# Mutating a minibinder against an ABC transporter ATPase

The starting design is a 66-residue minibinder that lays two helices against its target, an ABC transporter ATPase from a Flavobacteriales bacterium. Every structure and outcome here is a computed prediction, with nothing measured in a lab.

Target: MLVEFDILPNESRIWIYASEHRLTDKQQDYILNSIYDHLKGWKAHNVPLSAGVKIIENHFIIVALDESKNGASGCSIDTLQNKIQQIENKLSISLLNRLNIFCMVDDAIVCIPSNELRKNVTRNTLFYDITIKIKSQINSFLKPISDGWCAKLVD

Starting design: SEREARREFLQEYLANAEKRFARRMREARARKAAGESDDGEEEERRIRRRHERARARLQRYIALLQ

This is the structural model for those sequences.
């Protein structure tokens, strides 16, 4: 069941799919419409899932699910990932690579492979923590590397 | 508090970003004036748009941490 992202509870569960390159307006329209269609019929155990989606910073697709009435199943999460893979194939983009770190470098978002992080950034560099799990954590989505999971990679 | 420390960090980061923007605009204008830039006006617009997006981004996160 498609619900407007902004009205979903702060405790809603989230998934973040990050594009290596800045998405064009046409790509964003395609992605949003494709995911809207998926979320309209998204179910777990034949019961509708209340979910929404938004794209922020022209890079980050965020799906949010209100689990208070019906939680995601392994199968339902798999169908979401399959939809993301279909989008990747249609647009020839990468959305599922978890080894990339998204940093602010010279006022732009730069995608850096985790094994190259140390030589390109410092502990004071801001990064987007795509590992956050609930909607309220979006308030701290952008944080210094020293505050995040990847701090060890820059030492 | 941790929220206050992060908010202050982002405010200082924004202040430093303003200094970087001012420097880059001065350098771009100098290149244009010296005839060393093929697309001087477009270069200035690109620098400004990039900075305006970064400023808006940082201001949103600063506001969320108040």
């Amino acid at each position: 069941m498609l619900v407007e992202f902004d009205i979903l509870p702060n405790e809603s569960r989230i998934w973040i799919y990050a594009s290596e390159h800045r998405l064009t307006d046409k790509q964003q329209d395609y992605i949003l419409n494709s995911i809207y269609d998926h979320l309209k019929g998204w179910k777990a155990h034949n019961v509708p899932l209340s979910a929404g989606v938004k794209i922020i910073e022209n890079h980050f697709i965020i799906v949010a699910l209100d689990e208070s009435k019906n939680g995601a199943s392994g199968c339902s999460i798999d169908t979401l990932q399959n939809k993301i893979q279909q989008i990747e194939n249609k647009l020839s983009i990468s959305l599922l690579n978890r080894l990339n770190i998204f940093c602010m470098v010279d006022d732009a978002i730069v995608c850096i492979p985790s094994n190259e992080l140390r030589k390109n950034v410092t502990r004071n560099t801001l990064f987007y923590d795509i590992t956050i799990k609930i909607k309220s954590q979006i308030n701290s989505f952008l944080k210094p590397i020293s505050d995040g999971w990847c701090a060890k990679l820059v030492d | 508090s941790e929220r206050e420390a992060r908010r202050e960090f982002l405010q200082e980061y924004l202040a430093n970003a303003e200094k970087r923007f001012a420097r880059r605009m001065r350098e771009a204008r100098a290149r244009k004036a010296a005839g060393e830039s093929d697309d001087g006006e477009e270069e200035e617009r690109r620098i400004r748009r990039r900075h305006e997006r970064a400023r808006a981004r940082l201001q949103r996160y600063i506001a969320l941490l108040q």

On the binder's first helix, Phe9, Leu10 and Tyr13 gather around target Leu126, while Arg20 and Arg24 reach an acidic target loop containing Asp106 and Asp107. On the second, Arg57 and Arg60 pair with target Glu57, and Tyr61 rests against target Phe141 and Leu142. All mutations are in the binder, each made on the best design so far.

## Arg50→Phe and Leu64→Arg

Tighter or looser binding after these mutations? Far looser, by prediction. Binder Arg50 originally hydrogen-bonds to the backbone of target Asp106, and binder Leu64 touches target Asn139. Phenylalanine's side chain cannot make that bond, which may matter, but the design has no reliable pose to inspect.

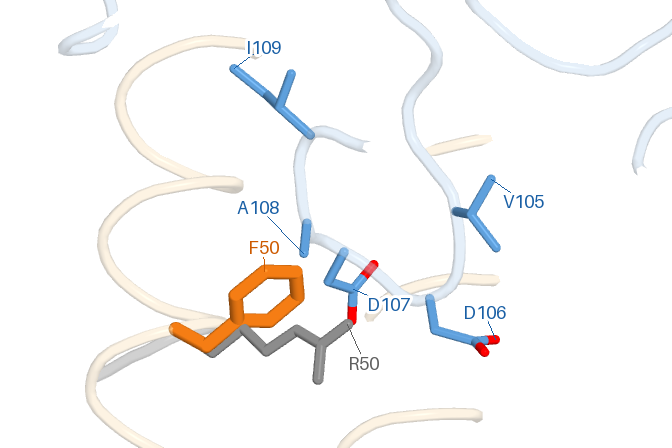
Arg50→Phe overlaid on the earlier pose near target Asp106 and Asp107, with the old side chain gray, the new orange and target residues blue. The close-ups each come from a single predicted structure, whose polar contacts are dashed; the text goes by what most predictions agree on, which may be fewer bonds.

## Arg57→Tyr and Arg60→Ala

How should this design rank against the start? Below it in predicted binding. Both salt bridges to target Glu57 lose their arginine, plausibly leaving that charge unpaired. Where the replacements sit is uncertain.

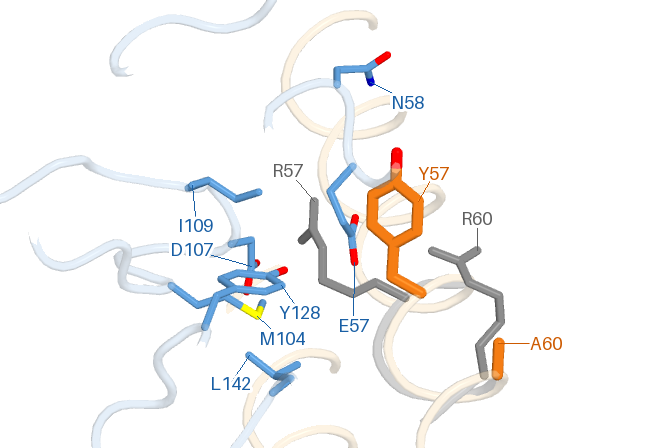
Arg57→Tyr and Arg60→Ala overlaid on the earlier pose near target Glu57 and Tyr128.

## Tyr61→Ile and Leu64→Thr

How would this pair change the interaction? It is expected to weaken it greatly. Smaller, β-branched residues may cover target Phe141, Leu142 and Asn139 less well and suit the second helix poorly, though no dependable pose confirms this.

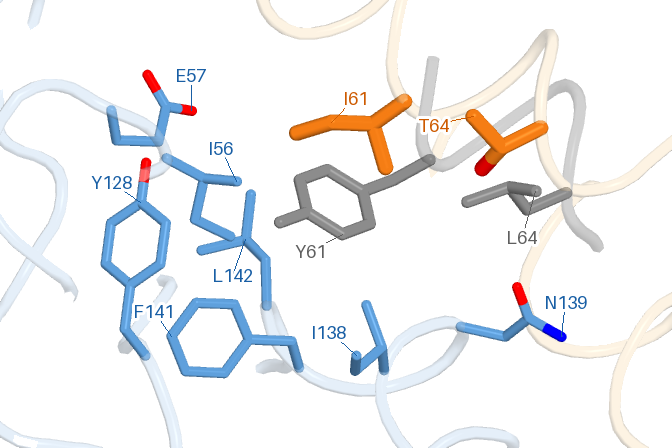
Tyr61→Ile and Leu64→Thr beside target Asn139, Phe141 and Leu142.

## Ala17→Leu and Arg24→Gly

Is this design worse at binding than the start? Yes, it is predicted to be far worse, and its placement is unclear. Binder Ala17 only grazes target Asp107, while binder Arg24 bridges both loop aspartates. Leucine might crowd the loop, or flexible glycine might loosen the first helix.

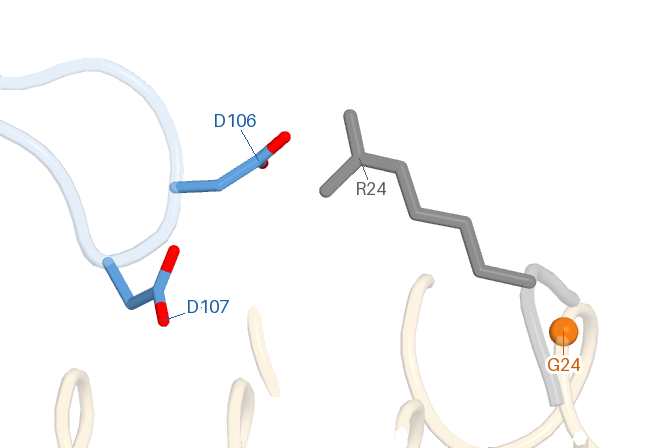
Arg24→Gly beside target Asp106 and Asp107.

## Arg6→Tyr and Tyr61→Phe

Are these mutations good or bad for binding? Very bad, as computed. Binder position 6 gives up the charge that pairs with target Asp147, and position 61 keeps its ring but loses its hydroxyl. Without a trustworthy pose, the cause stays open.

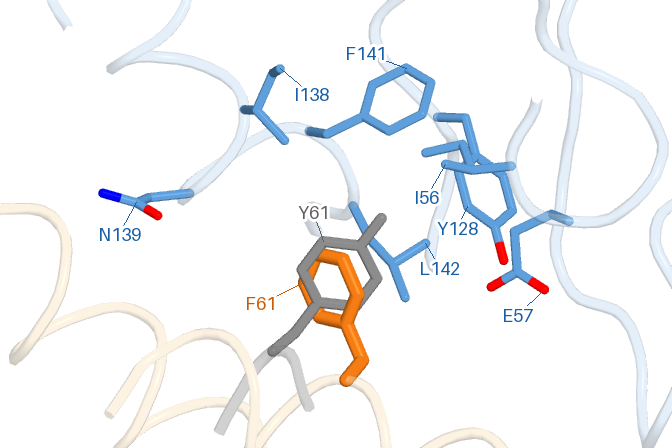
Tyr61→Phe near target Phe141 and Leu142.

## Tyr13→Glu and Arg24→Glu

Does this pair tighten or loosen binding? It loosens predicted binding sharply, leaving no convincing pose. One glutamate replaces a ring lying on target Leu126, and the other replaces the partner of target Asp106 and Asp107. Lost hydrophobic cover and charge repulsion are both plausible.

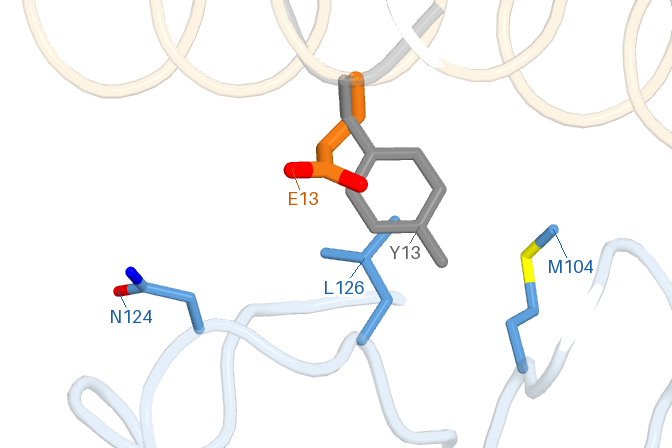
Tyr13→Glu overlaid on the earlier pose near target Leu126.

## Arg20→Asn and Arg57→Phe

Where does this design rank against the start? Far below it in modelled binding. Neutral replacements cannot keep the salt bridges from binder Arg20 to target Asp107 and from binder Arg57 to target Glu57. Losing both may be costly, although the new contacts are unknown.

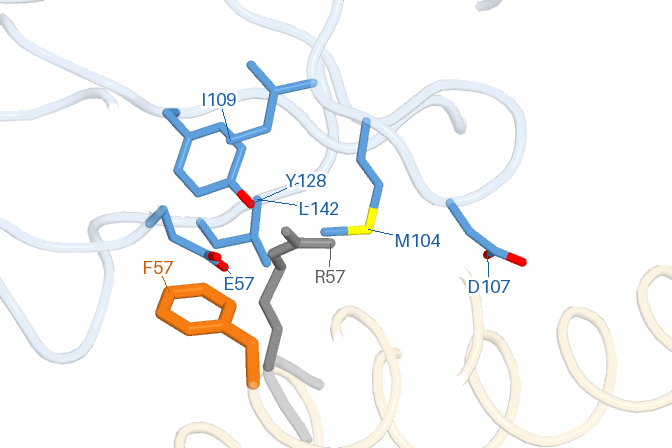
Arg57→Phe near target Glu57, Met104 and Tyr128.

## Arg57→Lys and Leu58→Tyr

What would these mutations do to the interaction? They are predicted to weaken it severely. Lysine keeps the charge facing target Glu57 but has a different shape. Binder Leu58 just brushes target Met104, Leu126 and Leu142, where tyrosine may be too bulky. No reliable pose separates these explanations.

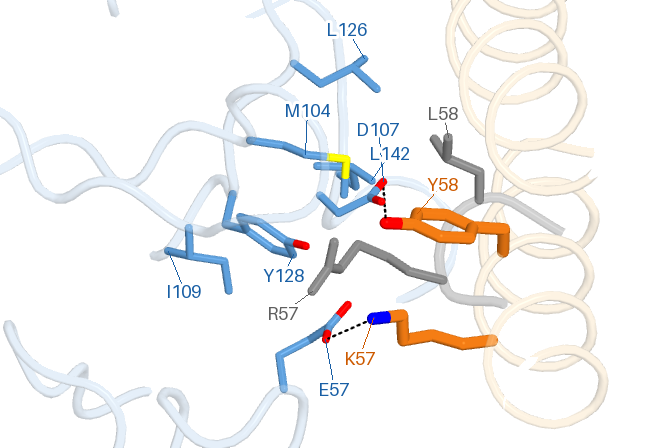
Arg57→Lys and Leu58→Tyr near target Glu57, Met104 and Leu126.

## Arg24→Gln and Tyr61→His

Is this design a worse binder than the start? No, it is predicted to be better. Binder His61 keeps tyrosine's contact with target Leu142, trades Phe141 for Tyr128, and hydrogen-bonds to target Glu57 and Tyr128. A compact polar ring seems to suit this partly polar site.

Gln24 lets go of the acidic loop. Binder Arg53 replaces Arg20 as the partner of target Asp107, and binder Arg57 loses its bond to target Tyr128. Neither mutation is tested alone, and both carry forward.

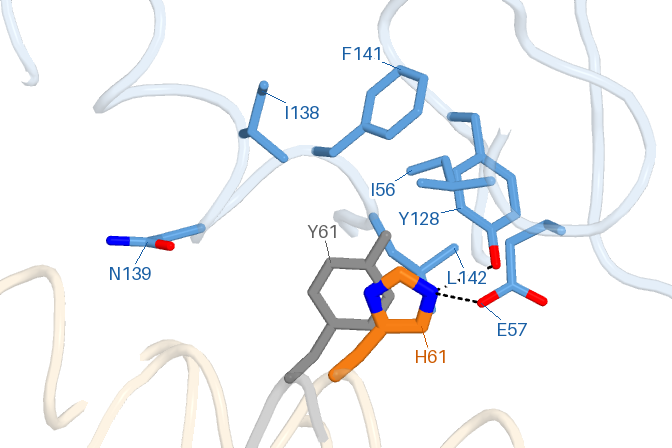
Tyr61→His beside target Glu57, Tyr128 and Leu142.

## Arg57→Ile and His61→Asp

Good or bad for binding? Very bad in the prediction, with no settled pose. Binder Arg57 and His61 both engage target Glu57. Removing the positive charge while adding a negative one probably repels that glutamate.

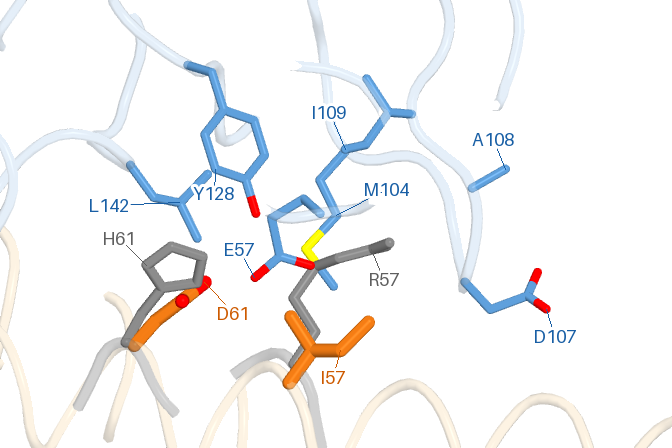
Arg57→Ile and His61→Asp overlaid on the earlier pose near target Glu57 and Tyr128.

## Phe9→Trp and His61→Tyr

Tighter or looser with these larger rings? Much looser, as modelled. Tryptophan may overfill the site of binder Phe9 among target Asn124, Leu126 and Pro144, and restoring tyrosine may forfeit histidine's hydrogen bonds. The placement is too uncertain to tell.

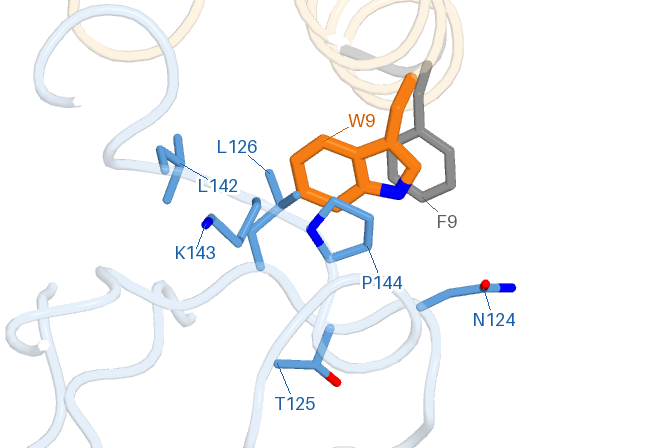
Phe9→Trp overlaid on the earlier pose near target Asn124, Leu126 and Pro144.

## Arg6→Leu and Arg57→Ile

How does this pair rank against the best design so far? Above it in predicted binding. Binder Arg6 pairs with target Asp147 but sits close to positively charged target Lys143. Leu6 lies against target Ser140 and Lys143, presumably relieving that repulsion.

Ile57 touches only target Glu57, giving up arginine's salt bridge, backbone hydrogen bond and wider packing. Meanwhile binder Arg20 takes target Asp107 back from binder Arg53, and binder Arg50 regains its bond to target Asp106. Isoleucine is evidently tolerated here, casting suspicion on Asp61 in the earlier pairing. Both mutations are kept.

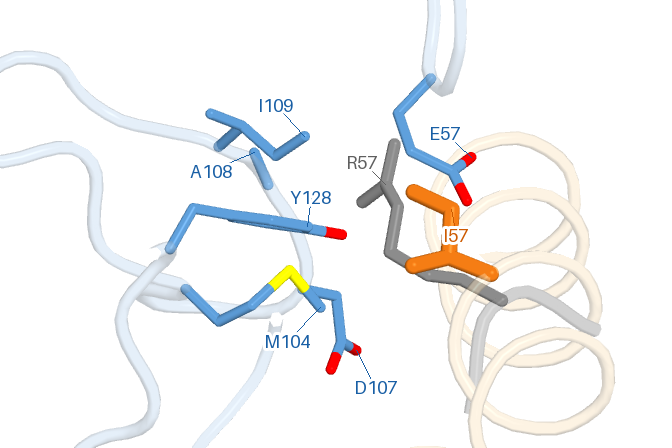
Arg57→Ile near target Glu57, Met104 and Ile109.

## Glu12→Arg and Gln24→Trp

How would these mutations alter the interaction? They are expected to strengthen it greatly. Where Gln24 has no lasting contact, Trp24 lays its broad ring against target Asp106 and Asp107. Binder Arg50 and His61 each lose a hydrogen bond but gain packing, on target Ala108 and Phe141 respectively.

Position 12 makes no steady contact before or after. Tryptophan offers the more visible explanation, but the charge reversal could also help. Both mutations join the best design so far.

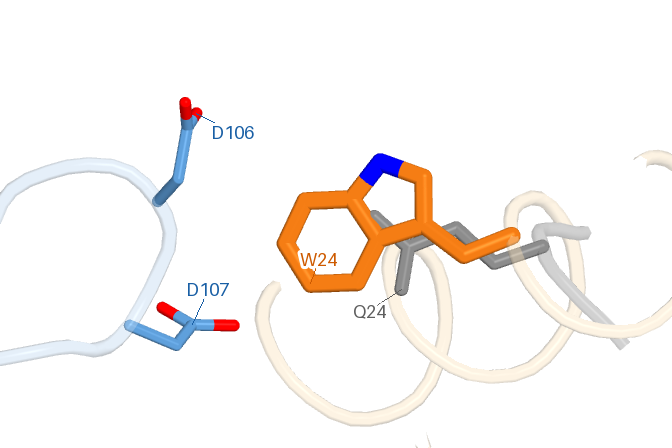
Gln24→Trp beside target Asp106 and Asp107.

## Glu2→Lys and Ala54→Phe

Does this design bind worse than the best so far? Yes, far worse by prediction. Binder position 2 stays clear of the target. Phe54 keeps alanine's contact with target Asp107 and adds Met104, but binder Arg50 and Arg53 lose their packing on target Ala108 and Arg22. The ring may wedge the surfaces apart.

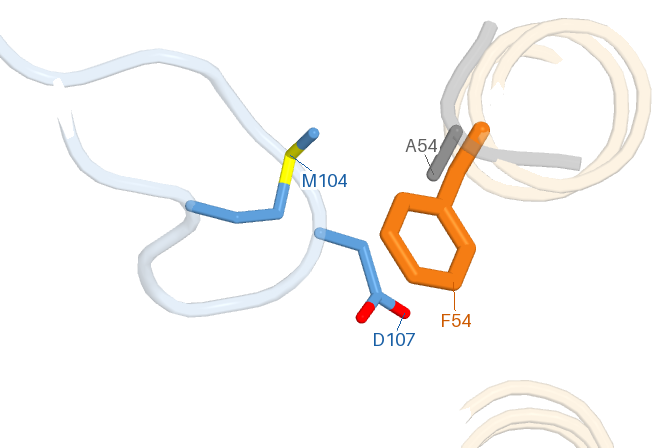
Ala54→Phe beside target Met104 and Asp107.

## Ala54→Phe and Ala56→Gly

Is this combination good or bad for binding? Very bad, as computed. Phe54 again reaches target Met104, and binder Arg50 again leaves target Ala108. Gly56, outside the interface, may soften the helix, but two large losses sharing Phe54 suggest that position needs to stay small.

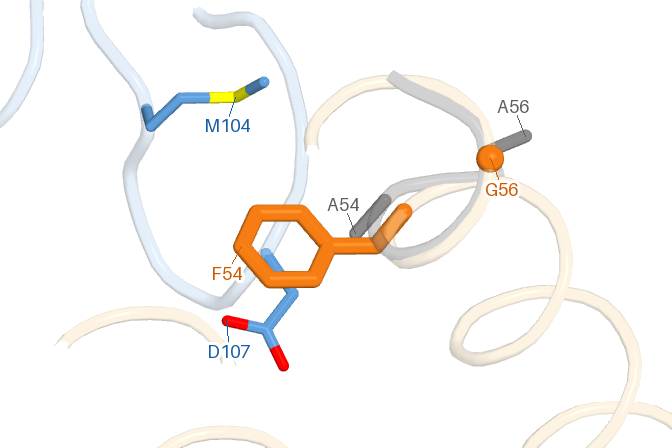
Ala54→Phe and Ala56→Gly with target Met104 and Asp107.

## Phe9→Leu and Arg60→Met

Is binding tighter or looser after this pair? Looser, in the prediction. Leu9 keeps target Pro144 but loses Asn124 and Leu126, and Met60 only skims target Glu57 where arginine forms a salt bridge. Gains elsewhere, including a hydrogen bond from binder Tyr13 to the backbone of target Asn124, apparently do not compensate.

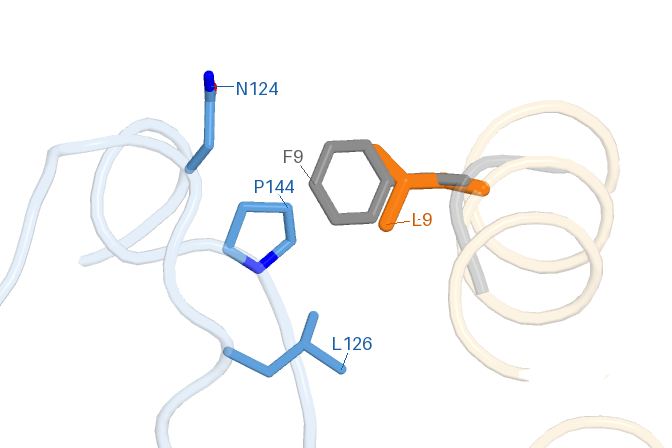
Phe9→Leu near target Asn124, Leu126 and Pro144.

## Phe9→Thr and Ala17→Arg

Where does this pair stand against the best design so far? Below it in expected binding. Thr9 likewise retains only target Pro144. Arg17 gains a salt bridge and a backbone hydrogen bond with target Asp106, but binder Arg20 loses its salt bridge and Trp24 leaves the loop. The new arginine may be competing with its neighbours.

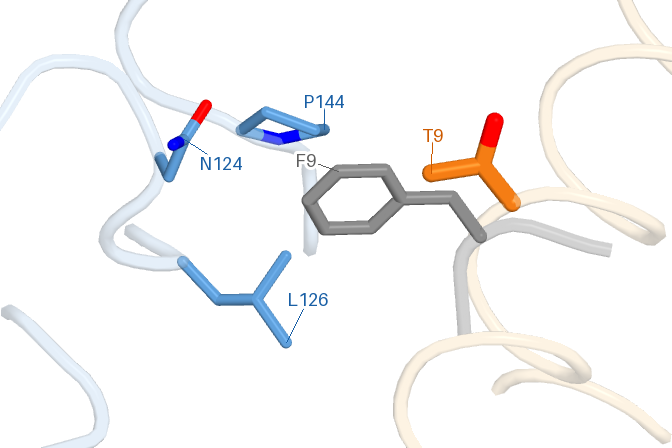
Phe9→Thr near target Asn124, Leu126 and Pro144.

## What the target wants

The best design overall carries Arg6→Leu, Glu12→Arg, Arg24→Trp, Arg57→Ile and Tyr61→His. It has a confidently modelled interface and is predicted to bind far better than the start.

Final design: SEREALREFLQRYLANAEKRFARWMREARARKAAGESDDGEEEERRIRRRHERARAILQRHIALLQ

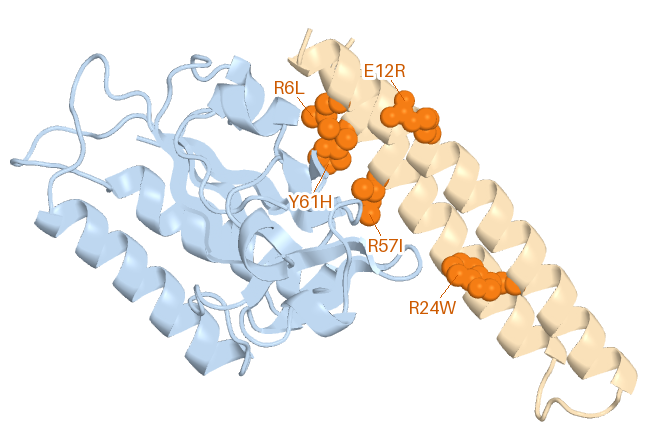
The final complex, with the target pale blue, the binder pale orange and side chains that differ from the start as orange spheres.

Because mutations come in pairs, individual preferences are inferences. On the binder's first helix, the predictions favor uncharged Leu6 beside target Lys143, and Phe9, Leu10 and Tyr13 around target Leu126. At the target's acidic loop they favor broad Trp24, positive Arg20 and Arg50, and small Ala54. Around target Glu57 they favor Arg60 for charge and His61 for hydrogen bonding, with Ile57 accepted, while binder Leu64 and Leu65 cover target Asn139.

The predictions disfavor acidic side chains facing target Glu57 or the aspartate loop, bulk at binder position 54, and replacing Phe9 with either larger or smaller residues. They also argue against adding a contact that displaces established ones.